# A nanobody against a KTSC domain-containing protein

The starting design is a nanobody that brings all three CDRs and some framework against a KTSC domain-containing protein from Lactobacillales. Every structure and binding effect described here is predicted by computation, and none has been measured in the laboratory.

Target: MIYYFHDGIMDKVEYDPSSLDMVITFASGSKIKLLYVLTDTFYQLTNSPNPYDYFETIILEDPRIGRG

Starting nanobody: QVQLVESGGGLVQAGGSLRLSCAVSGRPEFISARGWFRQAPGKEREFVATINVLRRKTLYADSVKGRFTISRDTAKNMVFLQMNSLKIEDTALYYCAVNTDVDSEDLDRPESYNYWGQGTQVTVSS

A model of the two together, with the target as the first chain:
């Protein structure tokens, strides 16, 4: 699953619901890999009115979400 | 541009405490790490503490470990330095700095930080 952002910070997110892997590409071209991301979290991120705020305040603070 | 403004510096007696604040504002950017550095007159800028939310890592210089605590308020985009048991050697200009690179390492080095504040003076008297 892929979603393109337009907030000027994040470029896109790629999510695999079978592996629970999420890859975020930033506008700089840098990438991070997040592990154990539930599909509901992907939908909450992409449907958020401020996706970067959701990423920073919810995803980065969630101890259940791993780093790749 | 990202702008950093430190506050909370001042004159304090040895053994006392201060809390420094850094407000981060300006153009939205991803910030992976937020750090504090200090510089005494005639010395090079030295690492104090950093918090990296991407790597879930907090580092302290050995000279401040156990006395200083870095923390942040994500909602207000602020970072803090609680300084306890202050010593004369802690006298310095204290700088807030941020790193905006997702791949950066060596976060105890000033070269790893993209944006810097103007600094706030901390003076510890005997």

Residues are numbered sequentially along each chain, not by an antibody scheme. In CDR1, Pro28 rests on target Ile9, Phe30 sits against target Phe26, Tyr52 and Phe55, and Arg34 forms a salt bridge with target Glu56. CDR2 runs along the target's C-terminal loop, while Val102 of CDR3 meets its strands. From the framework, Arg72 pairs with target Glu61, and Thr74 leans on target Glu56 and Thr57.

Each variant makes one swap in the current lead, the best design so far, and is compared with it.

## The binder's Val53 and CDR1

V53A, in CDR2, is predicted to be tolerated. Val53 makes a backbone hydrogen bond to target Arg67, whereas alanine only grazes target Leu60. The binder's Leu54 and Arg56 also lose contacts, but its Arg55 gains a hold on target Leu60, Pro63 and Ile65, which may compensate. Valine stays.

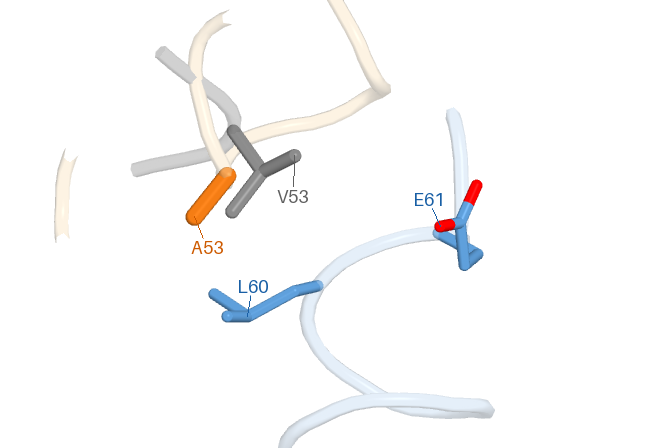
V53A beside target Leu60 and Glu61, with the old side chain gray, the new one orange and target residues blue. These views use one predicted model apiece and draw its polar contacts as dashes; a bond that most other predictions lack is treated as absent in the text.

V53E, at the same position, is computed to be unfavorable. The nanobody can no longer be placed reliably. Glutamate would bring a negative charge near target Leu60 and Glu61, probably a poor setting for it.

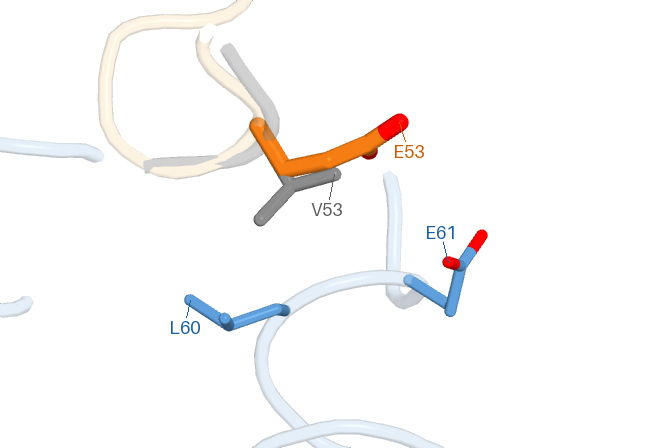
V53E with target Leu60 and Glu61.

In CDR1, P28M makes no appreciable predicted difference. Proline packs against target Ile9, while methionine just brushes Gly8 and Ile9, suggesting that this packing contributes little. The lead is unchanged.

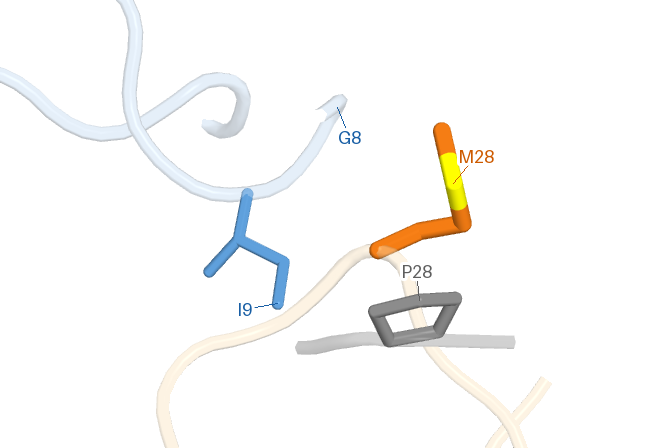
P28M near target Gly8 and Ile9, with the old binder laid onto the new pose.

R34K is predicted to be damaging. Arginine forms the salt bridge to target Glu56, and with lysine no dependable binding mode emerges. The charge is the same, so arginine's reach and broad hydrogen-bonding head may be what matter.

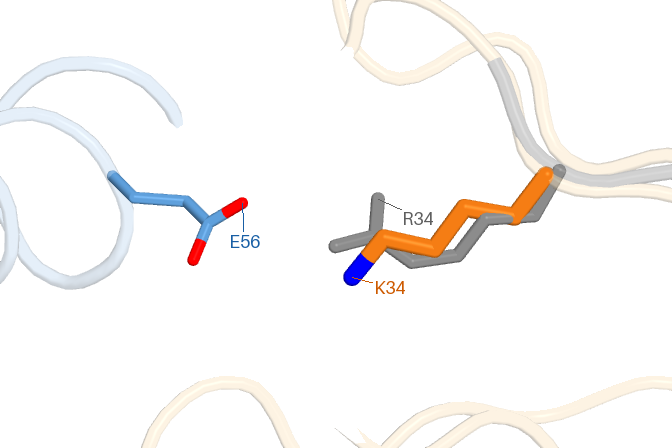
R34K with target Glu56.

S32P is computed to be strongly favorable, and this variant becomes the current lead. Neither serine nor proline at this CDR1 position touches the target consistently, so direct contacts do not explain the gain. Proline restricts the backbone and might hold the loop in a shape suited to binding.

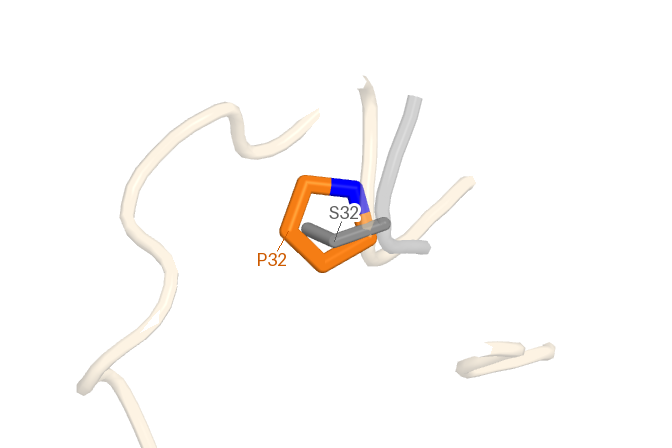
S32P, with no target residue close enough to draw.

## The binder's Arg56 and the hydrophobic contacts

In CDR2, R56F is predicted to be severely damaging. Arginine hydrogen-bonds to the backbone of target Asp62 and Ile65 and lies against Pro63, despite the like charge of target Arg67 nearby. A phenyl ring cannot donate those bonds, which may be why the model finds no convincing placement.

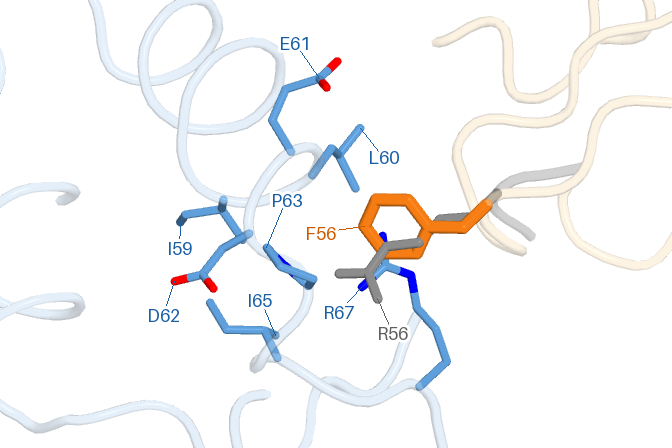
R56F with the target's Ile59 to Pro63, Ile65 and Arg67.

The CDR1 swap I31F is predicted to be tolerated. Isoleucine only skims target Tyr52, and phenylalanine makes no lasting contact. Elsewhere, the binder's Arg72 takes over from Thr74 in packing against target Glu56 and also bonds to its backbone. With no net gain, isoleucine is kept.

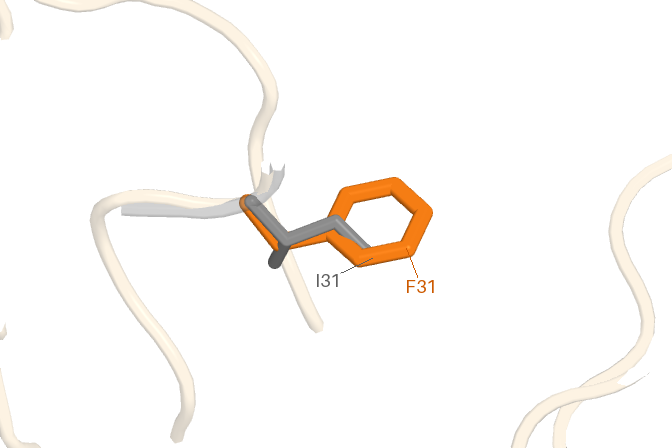
I31F, with no target residue near enough to show.

R56K is computed to be unfavorable. Lysine keeps the hydrogen bond to the backbone of target Asp62 but gives up the bond to Ile65 and the packing on Pro63. Positive charge alone apparently cannot replace arginine's guanidinium group.

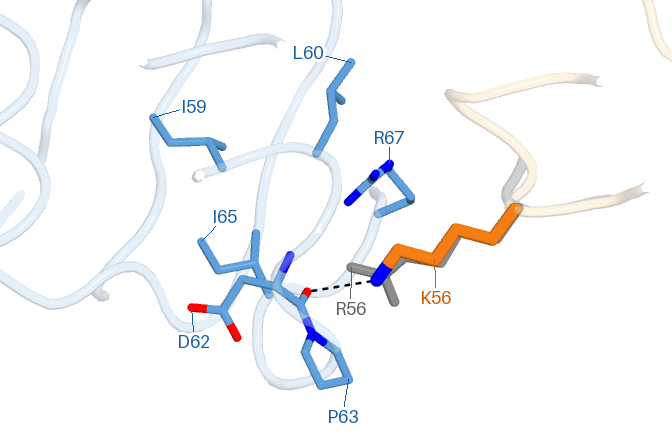
R56K near target Asp62, Pro63, Ile65 and Arg67.

For F30W, the prediction is heavily damaging. In the current lead, the binder's Phe30 nestles among target Phe26, Tyr52, Phe55 and Leu60. Tryptophan leaves the complex without a well-defined arrangement, plausibly because its larger ring does not fit this hydrophobic pocket.

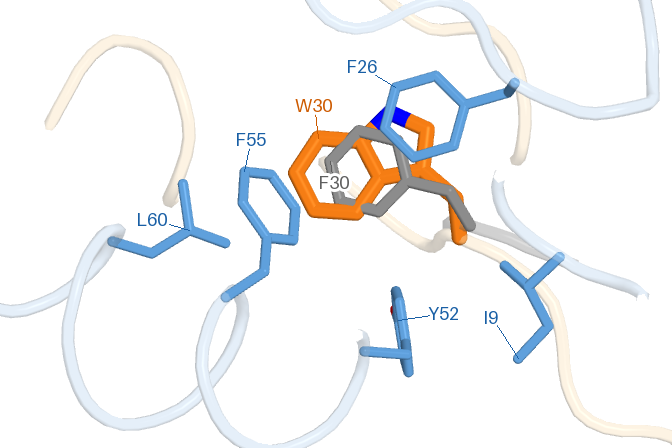
F30W among target Ile9, Phe26, Tyr52, Phe55 and Leu60.

L54N, in CDR2, is computed to be highly unfavorable. Leucine packs against target Ile32 while its backbone hydrogen-bonds to target Arg67. Asparagine gives no trustworthy pose, and its polar amide is likely a poor partner for that greasy surface.

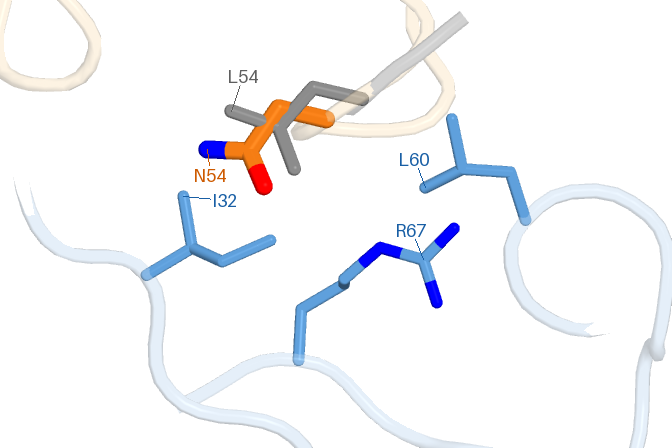
L54N with target Ile32, Leu60 and Arg67.

R56I is predicted to be very damaging, and the nanobody's position again becomes uncertain. Short, branched and nonpolar, isoleucine has no way to reproduce arginine's side-chain bonds to the backbone of target Asp62 and Ile65.

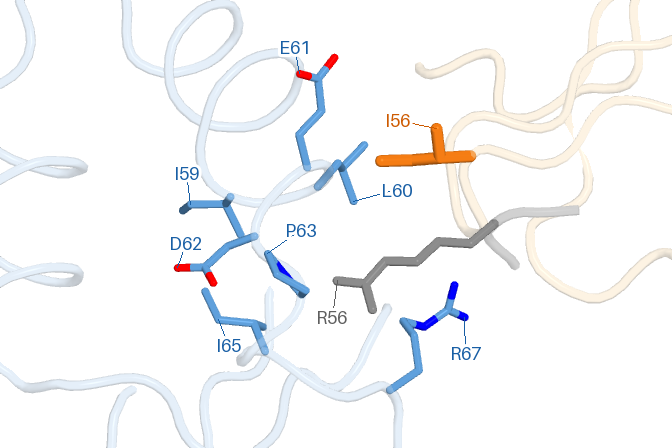
R56I with the target's Ile59 to Pro63, Ile65 and Arg67.

## The target's strands and its Ile9 loop

In CDR3, V102I is computed to be unfavorable. Valine in the current lead rests on target Ser30 and Ile32, and isoleucine keeps these while also reaching Phe26. The contacts do not account for the setback, though the extra carbon could crowd the site.

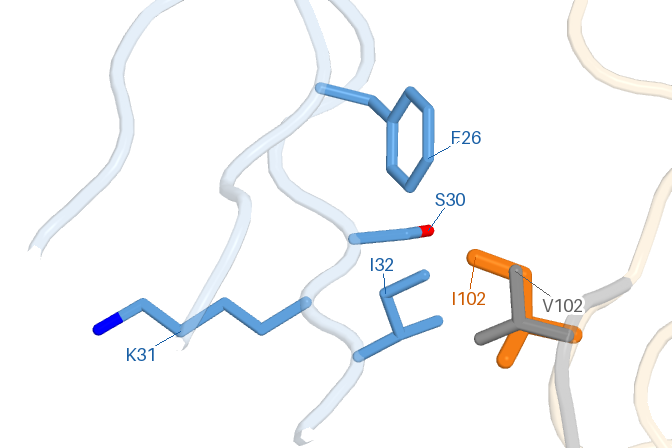
V102I against target Phe26, Ser30, Lys31 and Ile32.

L54I is predicted to be severely damaging. Leucine's contacts with target Ile32 and Arg67 give way to an unresolved pose. Since the two side chains match in size and hydrophobicity, the likely problem is isoleucine's branching next to the backbone.

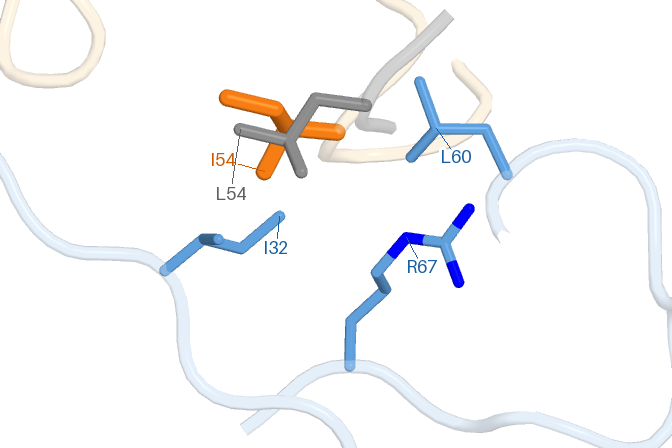
L54I with target Ile32, Leu60 and Arg67.

P28S is predicted to be advantageous, and it joins S32P in the current lead. Proline's packing on target Ile9 is replaced by a glancing contact with Gly8, so a tighter local fit is not the explanation. Serine may instead let this part of CDR1 relax.

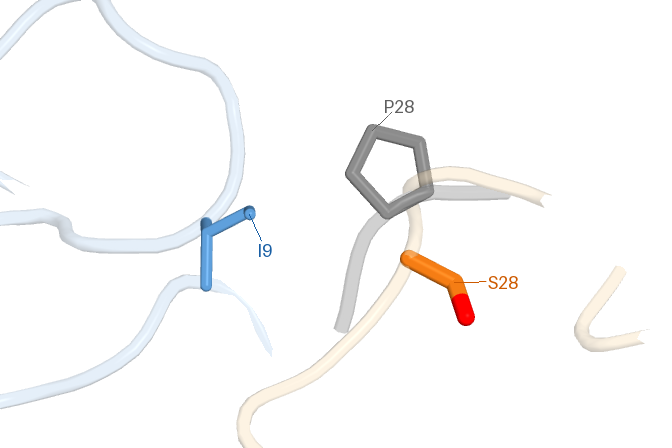
P28S beside target Ile9.

## CDR2 and CDR1 beside the target's helices and loops

R56F, now made with Ser28 present, is computed to be strongly unfavorable. In this lead, arginine lies against target Arg67 rather than bonding to the loop backbone. Phenylalanine settles on target Leu60 and Glu61, and the binder's Val53 trades its backbone bond to Arg67 for packing on Leu60. The new packing appears to be poor compensation for a weaker hold on the loop.

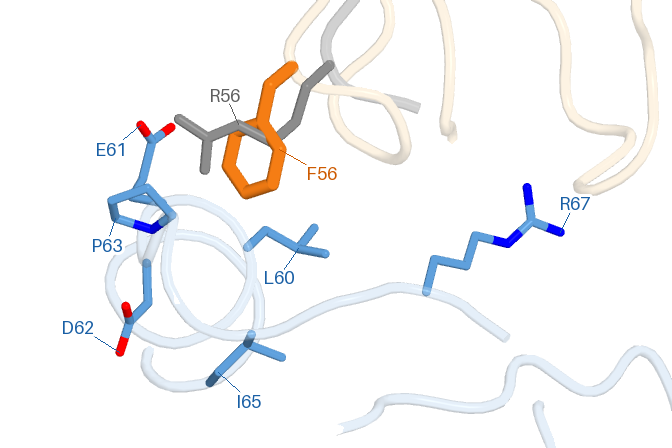
R56F with the target's Leu60 to Pro63, Ile65 and Arg67.

L54V is predicted to be damaging. Valine preserves both the packing on target Ile32 and the backbone bond to Arg67, so no lost contact explains it. Being shorter and, like isoleucine, branched near the backbone, it may fill the space less well.

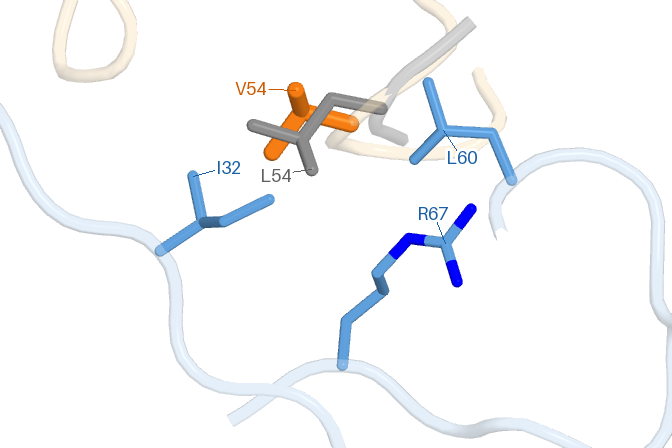
L54V with target Ile32, Leu60 and Arg67.

F30I is computed to be very unfavorable. Isoleucine still touches target Phe26 and Tyr52 but loses Phe55 and Leu60. The binder gains contacts elsewhere: Arg27 forms a salt bridge with target Asp53, Leu54 meets Leu60, and Thr74 hydrogen-bonds to Glu61. These apparently cannot make up for an underfilled pocket.

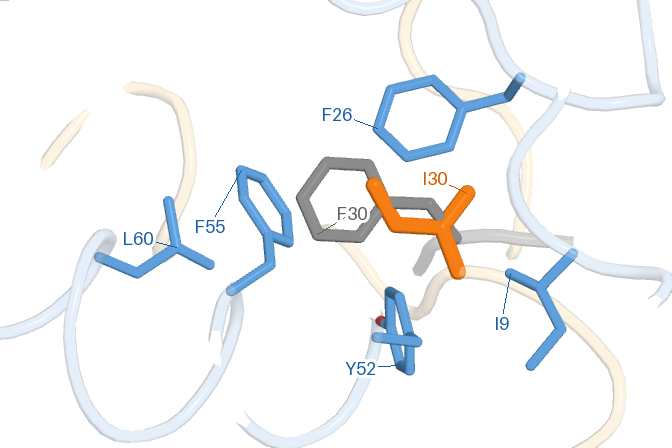
F30I among target Ile9, Phe26, Tyr52, Phe55 and Leu60.

In CDR1, R27G is predicted to be damaging. Arginine makes only marginal contact with target Ile9, and glycine has no stable contact, but the salt bridge from the binder's Arg72 to target Glu61 also disappears. Glycine may loosen the loop enough to shift the nanobody.

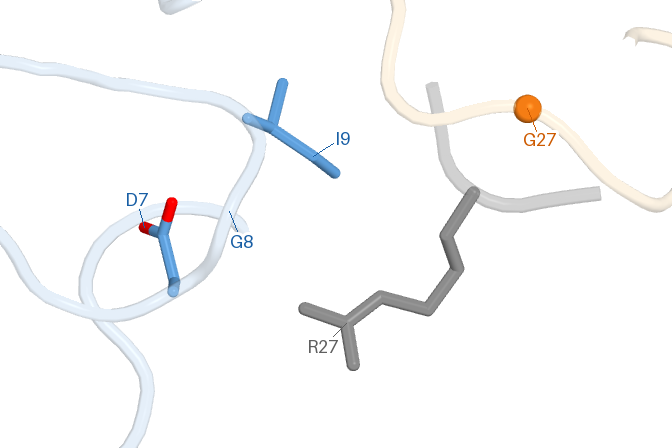
R27G near target Asp7, Gly8 and Ile9.

## The whole interface

The best design overall carries S32P and P28S. It is predicted to be far more favorable than the start, with moderate confidence in the modelled interface.

Final nanobody: QVQLVESGGGLVQAGGSLRLSCAVSGRSEFIPARGWFRQAPGKEREFVATINVLRRKTLYADSVKGRFTISRDTAKNMVFLQMNSLKIEDTALYYCAVNTDVDSEDLDRPESYNYWGQGTQVTVSS

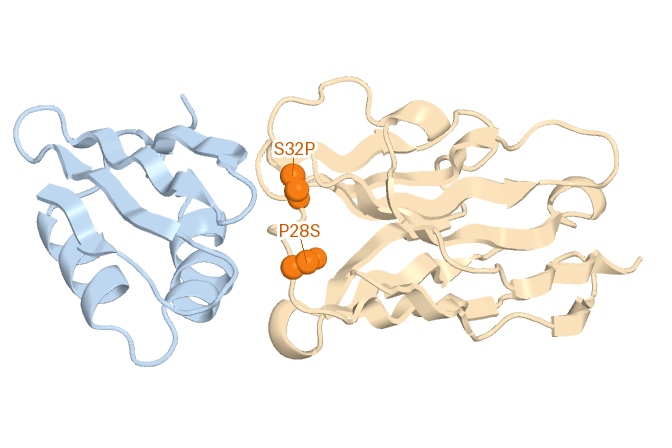
The final complex, with the target pale blue, the binder pale orange and the changed side chains as orange spheres.

The predictions favor closely fitted hydrophobic side chains on the binder: phenylalanine at 30 for the pocket of target Phe26, Tyr52, Phe55 and Leu60, leucine at 54 against target Ile32, and valine at 102 on the strands. They favor arginine at 34 to pair with target Glu56, and at 56 alongside the C-terminal loop, where the backbones of binder residues 53 and 54 bond to target Arg67. Framework Arg72 and Thr74 complete the modelled interface, although neither was varied.

Within CDR1, the predictions prefer proline at 32 and serine at 28, probably for loop shape, and leave some latitude at 31. They argue against resizing the side chain at 30, polar or beta-branched residues at 54, extra bulk at 102, lysine at 34 or 56, nonpolar residues at 56, glutamate at 53 and glycine at 27.